# A nanobody at the helix and strand of a zinc-binding protein

The target is a zinc-binding protein, or possibly one domain of it: MDIQVAKVGVVSCSGEEIPEGTLCRLACRRVLDERPGETVTICLPLFIAGGEEERTFASNYPTITVDGCDKLCAAKATEMLSGKPSKSLSIPEILQKHGLTPPVKLRHFGPEEEAAVKAVAAEIARAVDEVLEEE

The starting binder is a nanobody (VHH): QVQLVESGGGLVQAGGSLRLSCGASGTDGTIRAMGWYRQASGKQRELVASIRSYLGIKYADSVKGRFTISRDNAKNTVYLQMNSLKPEDTAVYYCKALIREYSVAIFYWGQGTQVTVSS

Predicted complex (target, then binder):
Amino acid sequence: MDIQVAKVGVVSCSGEEIPEGTLCRLACRRVLDERPGETVTICLPLFIAGGEEERTFASNYPTITVDGCDKLCAAKATEMLSGKPSKSLSIPEILQKHGLTPPVKLRHFGPEEEAAVKAVAAEIARAVDEVLEEE
Amino acid sequence: QVQLVESGGGLVQAGGSLRLSCGASGTDGTIRAMGWYRQASGKQRELVASIRSYLGIKYADSVKGRFTISRDNAKNTVYLQMNSLKPEDTAVYYCKALIREYSVAIFYWGQGTQVTVSS
């Protein structure tokens, strides 16, 4: 009997200077914590600082990238240095889809930001489910 | 222990029909997807049809209109009705399931069943 553990890569942008970056990192962390057997991540700079083993991340795992702004750091770095993402999610697009305004607080989120974190995390989790089913 | 058991393969003349079955046993997990892949001699394994909880039913272009996938959730069984069979459908057909057991998602494969379509 052949078996294969299925895992999906979830790679977040590193933004700390806009609220959408904080939202991106918190929502990705929530999915990683809630789905530890189905998800895995890598530090975005490790595509540069690491070796070939680290740069094969997107070859080993179908990968979702999540970006807080139109610079698309996670999507571009993953594609350039590892492999093409299976899905690339944008915080502004997710917020618009759910009728939510971008957070105003930079890094110190509280209860007021929870709806946005939940909405983004739900979209990432849906993408995880879809990527698993595409395989 | 999870097991996927295929049945229904065999030899059939072109234009004929076969119905494949695949039952999943030995799991309390959630079956997220079930489907059929095939591998002809000397070729790569390819998707034929799948039923997926979020993405729905998908068919390979080469079998659309001729093959129908269905699932009996009560029996954890997937079926592939293959009509208007052609010699190029000759392959080993494998059942595949995506099952979430506790916190882990796992792909399982069956042992395969031979389908041979004579010209």

The site includes an acidic helix near the target's C terminus, bearing Asp129, Glu130, Leu132, Glu133 and Glu134, along with the N-terminal strand from Asp2 to Val5 and a loop around Glu38. The binder's CDR1 and CDR2 loops face the helix, while CDR3 reaches all three parts and pairs its backbone with the strand. Numbering is sequential along each chain and follows no antibody scheme.

All structures and changes in binding described here are computed predictions, unconfirmed by measurement. Each variant is made from, and compared with, the best design so far, called the parent sequence.

## The helix flank and the strand edge

The first variant combines R32L in CDR1 with L98A in CDR3. Binder Arg32 forms salt bridges with target Asp129 and Glu133, and binder Leu98 rests on Leu132 and Glu133. Predicted binding is about the same, so neither replacement is kept. Leu32 reaches target Leu132 as Ala98 withdraws from it, and binder Arg100 takes over the bridge to Asp129, suggesting that gains offset losses.

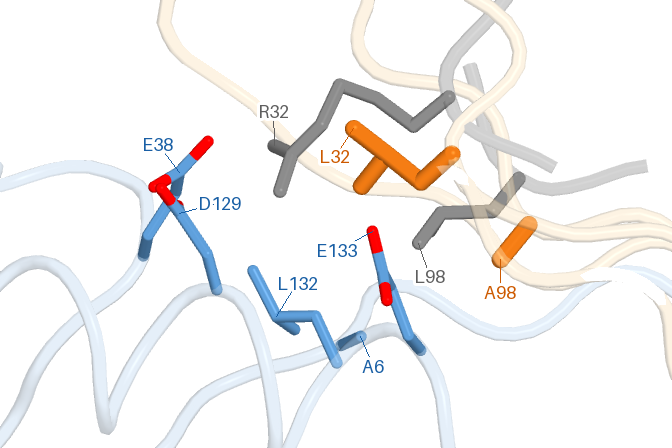
R32L and L98A near target Asp129, Leu132 and Glu133, with old side chains gray, new ones orange and target residues blue. In every panel, a dashed line is a polar contact in that particular model; the description keeps to bonds found in a majority of the models.

K58R and F107M alter a CDR2 lysine that grazes target Glu134 and a CDR3 ring lying against target Gln4, Ala6 and Glu135. The pair is expected to make little difference and is dropped. Arg58 finds no lasting partner, and Met107 loses the ring's packing. Its backbone hydrogen bond to Gln4 survives and binder Ala105 gains contact with target Leu132, which may compensate.

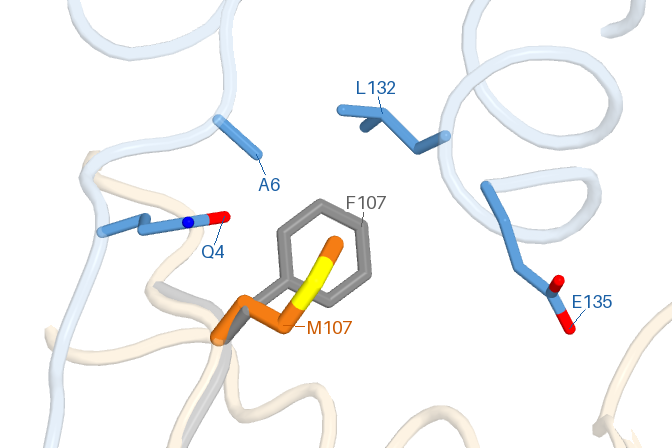
F107M with target Gln4, Ala6, Leu132 and Glu135.

## CDR2 along the helix

Y54R replaces a tyrosine that hydrogen-bonds to target Asp129 and lies against both Asp129 and Glu133. The replacement is predicted to improve binding and enters the parent sequence. Arg54 keeps a backbone hydrogen bond to Glu133, forms a salt bridge with Asp129 and extends the packing to Glu130. A long, positive side chain plausibly suits this acidic patch, despite target Arg126 nearby.

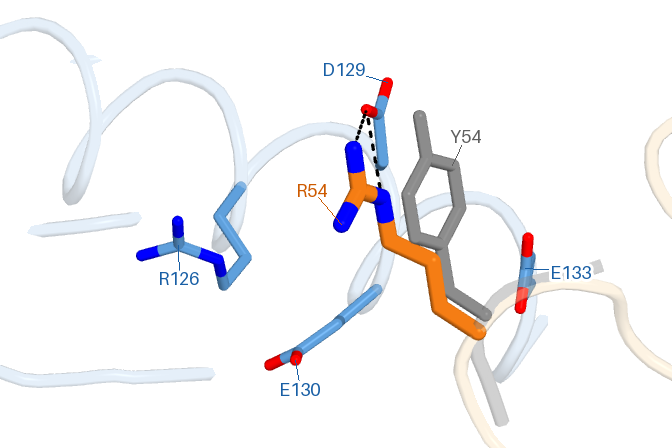
Y54R with target Arg126, Asp129, Glu130 and Glu133.

Next door, S53L changes a serine whose backbone hydrogen-bonds to target Glu133. The modelled stability of the complex hardly shifts, and serine stays. Leu53 only brushes Glu133, so that bond appears dispensable.

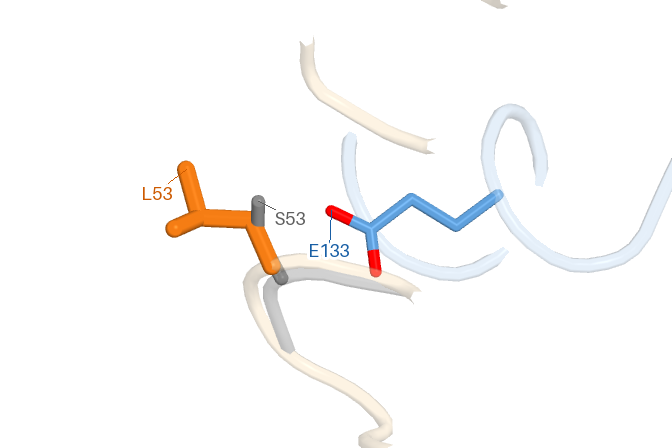
S53L beside target Glu133.

## CDR3 beside the strand

A105K puts lysine in place of an alanine that touches target Glu38 and pairs its backbone with target Ala6. It is predicted to destabilize the complex severely and is discarded. No reliable bound arrangement emerges. Although lysine could complement Glu38 in charge, there is probably too little room for it.

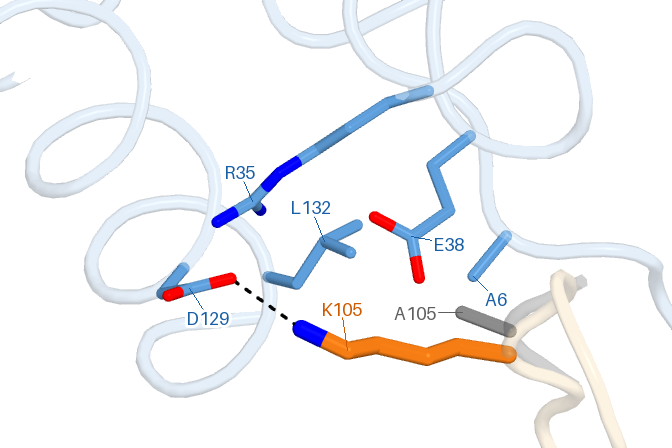
A105K among target Ala6, Arg35, Glu38 and Leu132.

A105G changes the same alanine, together with I106M at a residue that skims target Ile3 through Ala6. Binding is predicted to stay roughly level, leaving the parent sequence as it is. Gly105 retains the backbone bond to Ala6 but loses Glu38, while Met106 settles against Ile3, Gln4 and Val5. A smaller residue at 105 seems tolerable, at least alongside this added packing.

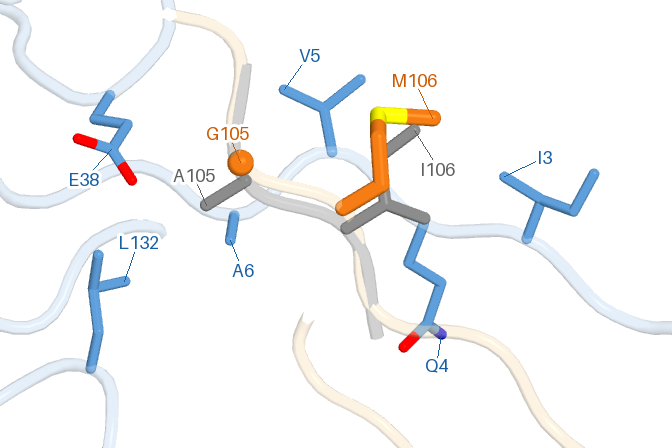
A105G and I106M along target Ile3, Gln4, Val5 and Ala6.

## The carboxylates of the helix

R32A removes a binder side chain that bridges to target Asp129 but also lies near the like charge of target Arg35. It is expected neither to help nor to hurt appreciably, and is not kept. Ala32 scarcely reaches target Glu133. Binder Arg100 again picks up Asp129, which may cover the loss.

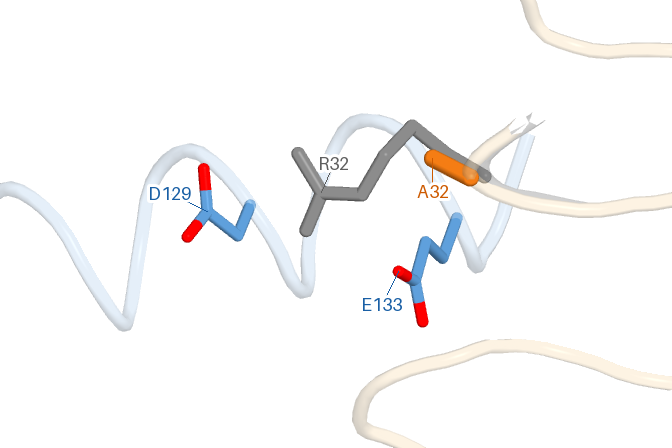
R32A with target Asp129 and Glu133.

L55R and R100K come together. Binder Leu55 lies across target Glu130, Glu133 and Glu134, while binder Arg100 forms a salt bridge with target Glu38. This variant is predicted to impair binding and is set aside. Lys100 preserves the bridge, and binder Arg55 and Lys58 both gain bridges to Glu134, but position 55 loses its packing against Glu133. Added charge pairs may be a poor exchange for leucine's fit, though either replacement could be responsible.

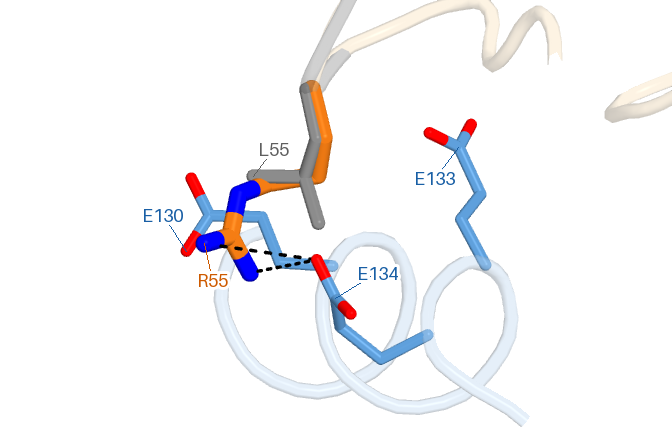
L55R with target Glu130, Glu133 and Glu134.

L55Y substitutes an aromatic ring for the leucine spanning those glutamates. A large loss of binding is predicted, and leucine remains. The variant cannot be placed on the target with confidence; perhaps the rigid ring cannot fit while the backbone holds Glu133.

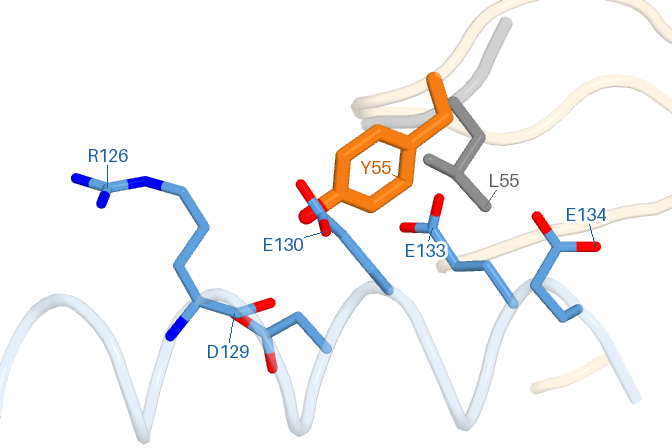
L55Y laid onto the parent's pose, near target Glu130, Glu133 and Glu134.

R52Q changes a CDR2 arginine that leans on target Glu133 and, in this parent sequence, bridges to Glu134. Glutamine is expected to hurt greatly and is rejected. There is no dependable bound model, but the loss of charge and reach is a plausible cause.

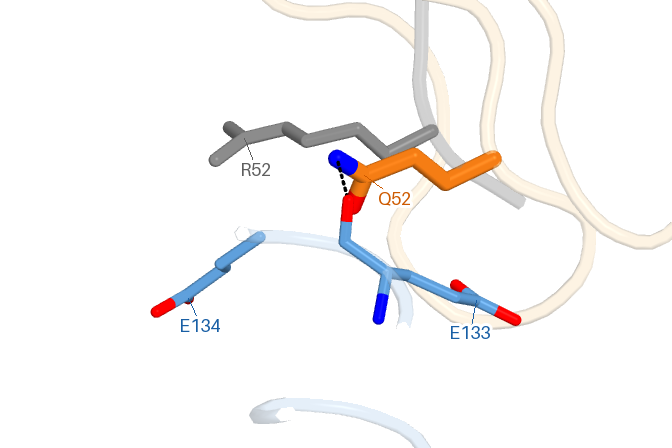
R52Q with target Glu133 and Glu134.

R52K offers a different positive side chain to the same glutamates. The complex is predicted to be strongly destabilized, so arginine stays. Again the binding geometry is unresolved. Charge alone seems insufficient, which points to arginine's length or its flat guanidinium group.

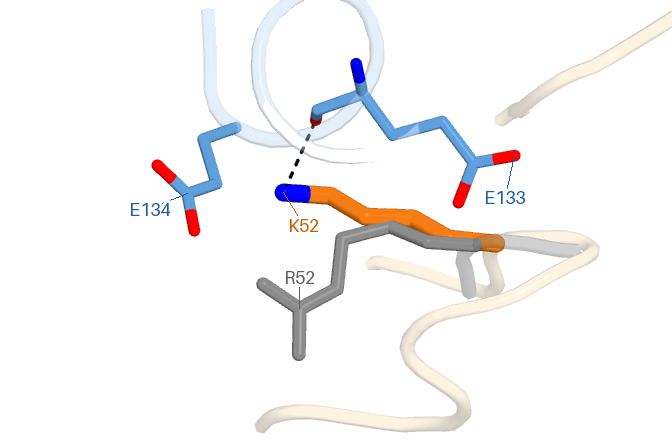
R52K with target Glu133 and Glu134.

## Across the strand, loop and helix

A105Y returns to the binder alanine beside target Ala6 and Glu38. Tyrosine is predicted to impair binding sharply and is not adopted. No trustworthy pose results, but the outcomes with lysine and glycine also suggest a limit on size here.

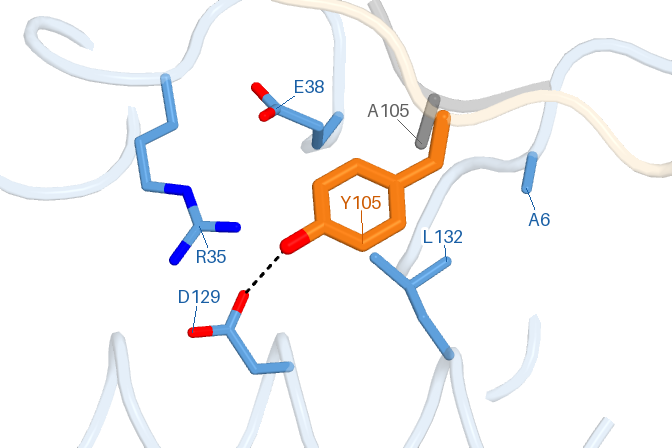
A105Y among target Ala6, Arg35, Glu38 and Leu132.

R52Y places a ring where the binder's arginine meets target Glu133 and Glu134. It is expected to hurt severely, and the parent sequence stands. Its contacts cannot be assigned reliably, though tyrosine presumably reproduces neither the shape nor the polar interactions of arginine.

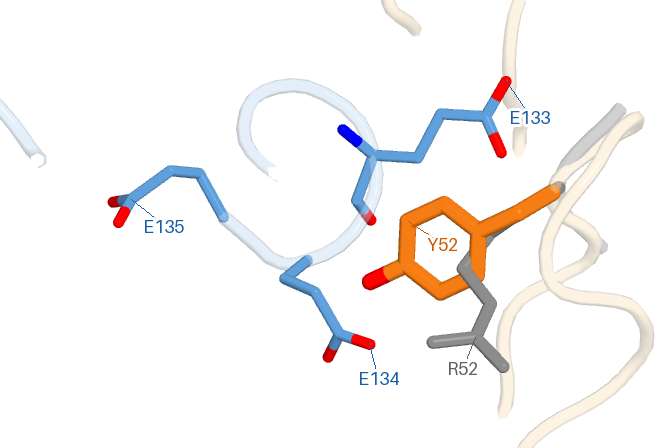
R52Y laid onto the parent's pose, with target Glu133, Glu134 and Glu135.

R54N and S103R change the arginine bridging to target Asp129 and a CDR3 serine whose backbone bonds to target Gly37. Together they are predicted to destabilize the complex, and both are dropped. Arg103 keeps the backbone bond, whereas Asn54 holds Glu133 but loses Asp129 and Glu130. Reduced coverage of the helix is a likely cause, although the replacements are not tested separately.

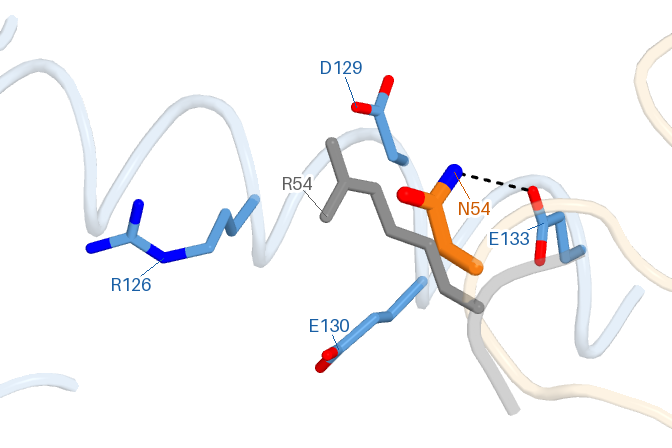
R54N with target Arg126, Asp129, Glu130 and Glu133.

R54I changes that arginine again, now with A33L at a CDR1 position lacking steady target contact. Predicted binding is essentially unchanged, and neither is retained. Ile54 lies against target Asp129 and Glu133 without a salt bridge, and Leu33 also reaches Glu133. New packing may make up for the missing charge.

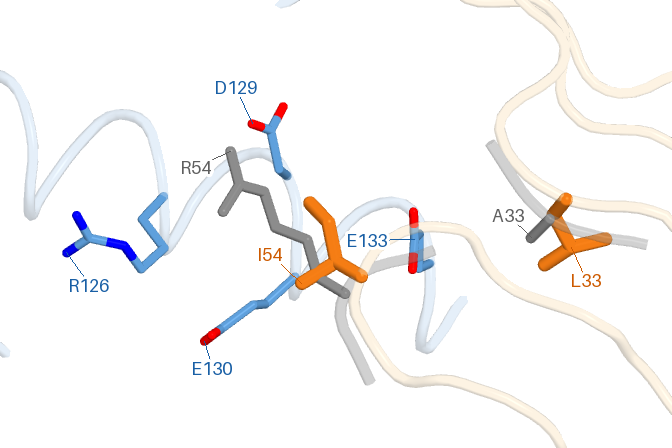
R54I and A33L near target Asp129, Glu130 and Glu133.

R32M replaces the binder arginine that bridges to target Asp129 close to target Arg35. Methionine is predicted to stabilize the complex and joins the parent sequence. It touches both Asp129 and Leu132 and removes the like-charge pairing, while binder Arg100 gains Asp129 and binder Ala105 gains Leu132. Those neighboring gains also occur in the Leu32 and Ala32 variants, so the advantage probably lies in methionine's own broader packing.

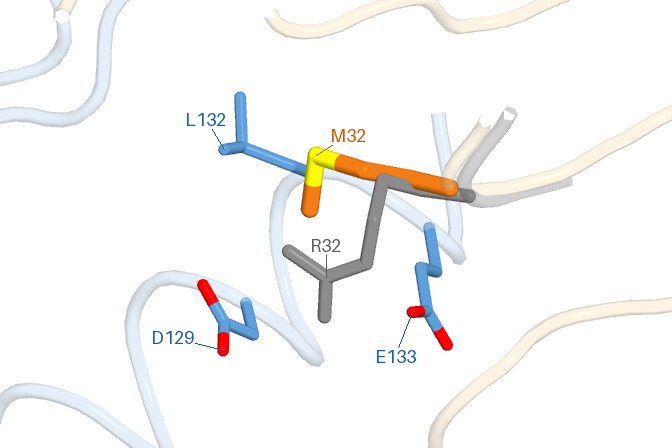
R32M with target Asp129, Leu132 and Glu133.

S103G and F107I both alter CDR3. Ser103 now touches target Arg35 and Pro36 and makes backbone bonds with Gly37 and Glu38; Phe107 bonds to the backbone of target Gln4 and rests on Ala6 and Glu135. The pair is expected to help and is carried forward. Gly103 largely releases the loop, Ile107 adds packing against Gln4, and binder Val104 meets target Val5, although some neighboring contacts lapse. CDR3 may settle more comfortably along the strand, but neither replacement can be credited alone.

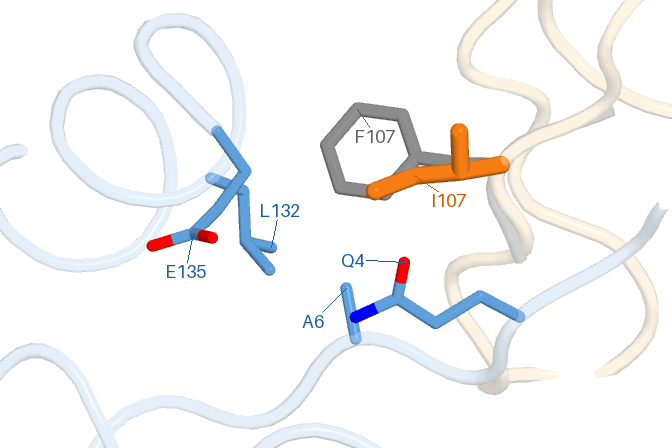
F107I with target Gln4, Ala6, Leu132 and Glu135.

R52Y is then made in this updated parent sequence, where the arginine touches target Glu133 without bridging to Glu134. It is predicted to impair binding, less drastically than before, and is not kept. Tyr52 still touches Glu133, but binder Tyr108 loses target Met1 and Ile3, and binder Trp109 loses its backbone bond to target Asp2. Arg52 may therefore help orient the whole nanobody, beyond any salt bridge it makes.

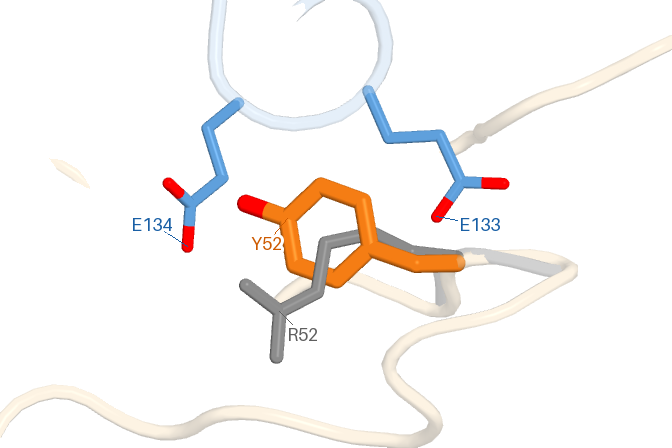
R52Y with target Glu133 and Glu134.

## The assembled interface

The best design carries R32M, Y54R, S103G and F107I: QVQLVESGGGLVQAGGSLRLSCGASGTDGTIMAMGWYRQASGKQRELVASIRSRLGIKYADSVKGRFTISRDNAKNTVYLQMNSLKPEDTAVYYCKALIREYGVAIIYWGQGTQVTVSS

It is predicted to bind far better than the starting design, and its interface is modelled with confidence.

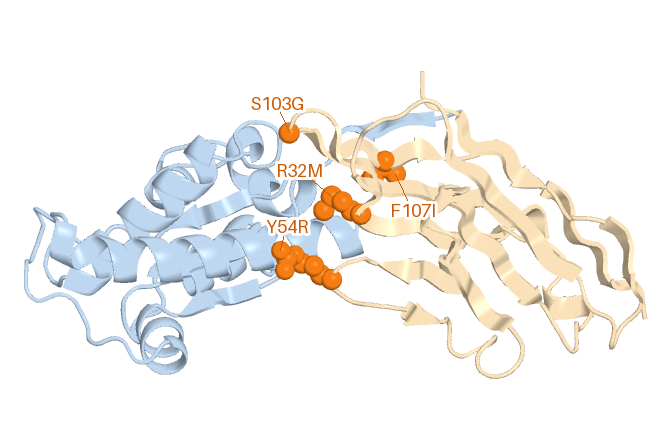
The final complex, with the target pale blue, the binder pale orange and side chains that differ from the start as orange spheres.

On the target helix, the predictions favor a mixture of charge and packing. Binder position 52 prefers arginine to every alternative tried. Position 54 does well with an arginine reaching Asp129, although isoleucine accompanied by Leu33 is comparable. Leucine at 55 covers target Glu130 and Glu134, while flexible, uncharged methionine at 32 joins binder Leu98 against target Leu132 and leaves Asp129 accessible to binder Arg100.

Along the target strand, they favor preserving the backbone bonds from binder positions 105, 107 and 109 to Ala6, Gln4 and Asp2, with a small residue at 105 and the combination of Gly103 and Ile107. They argue against bulk at 105, tyrosine at 55, replacing Arg52, and adding positive charge merely because the surface is acidic.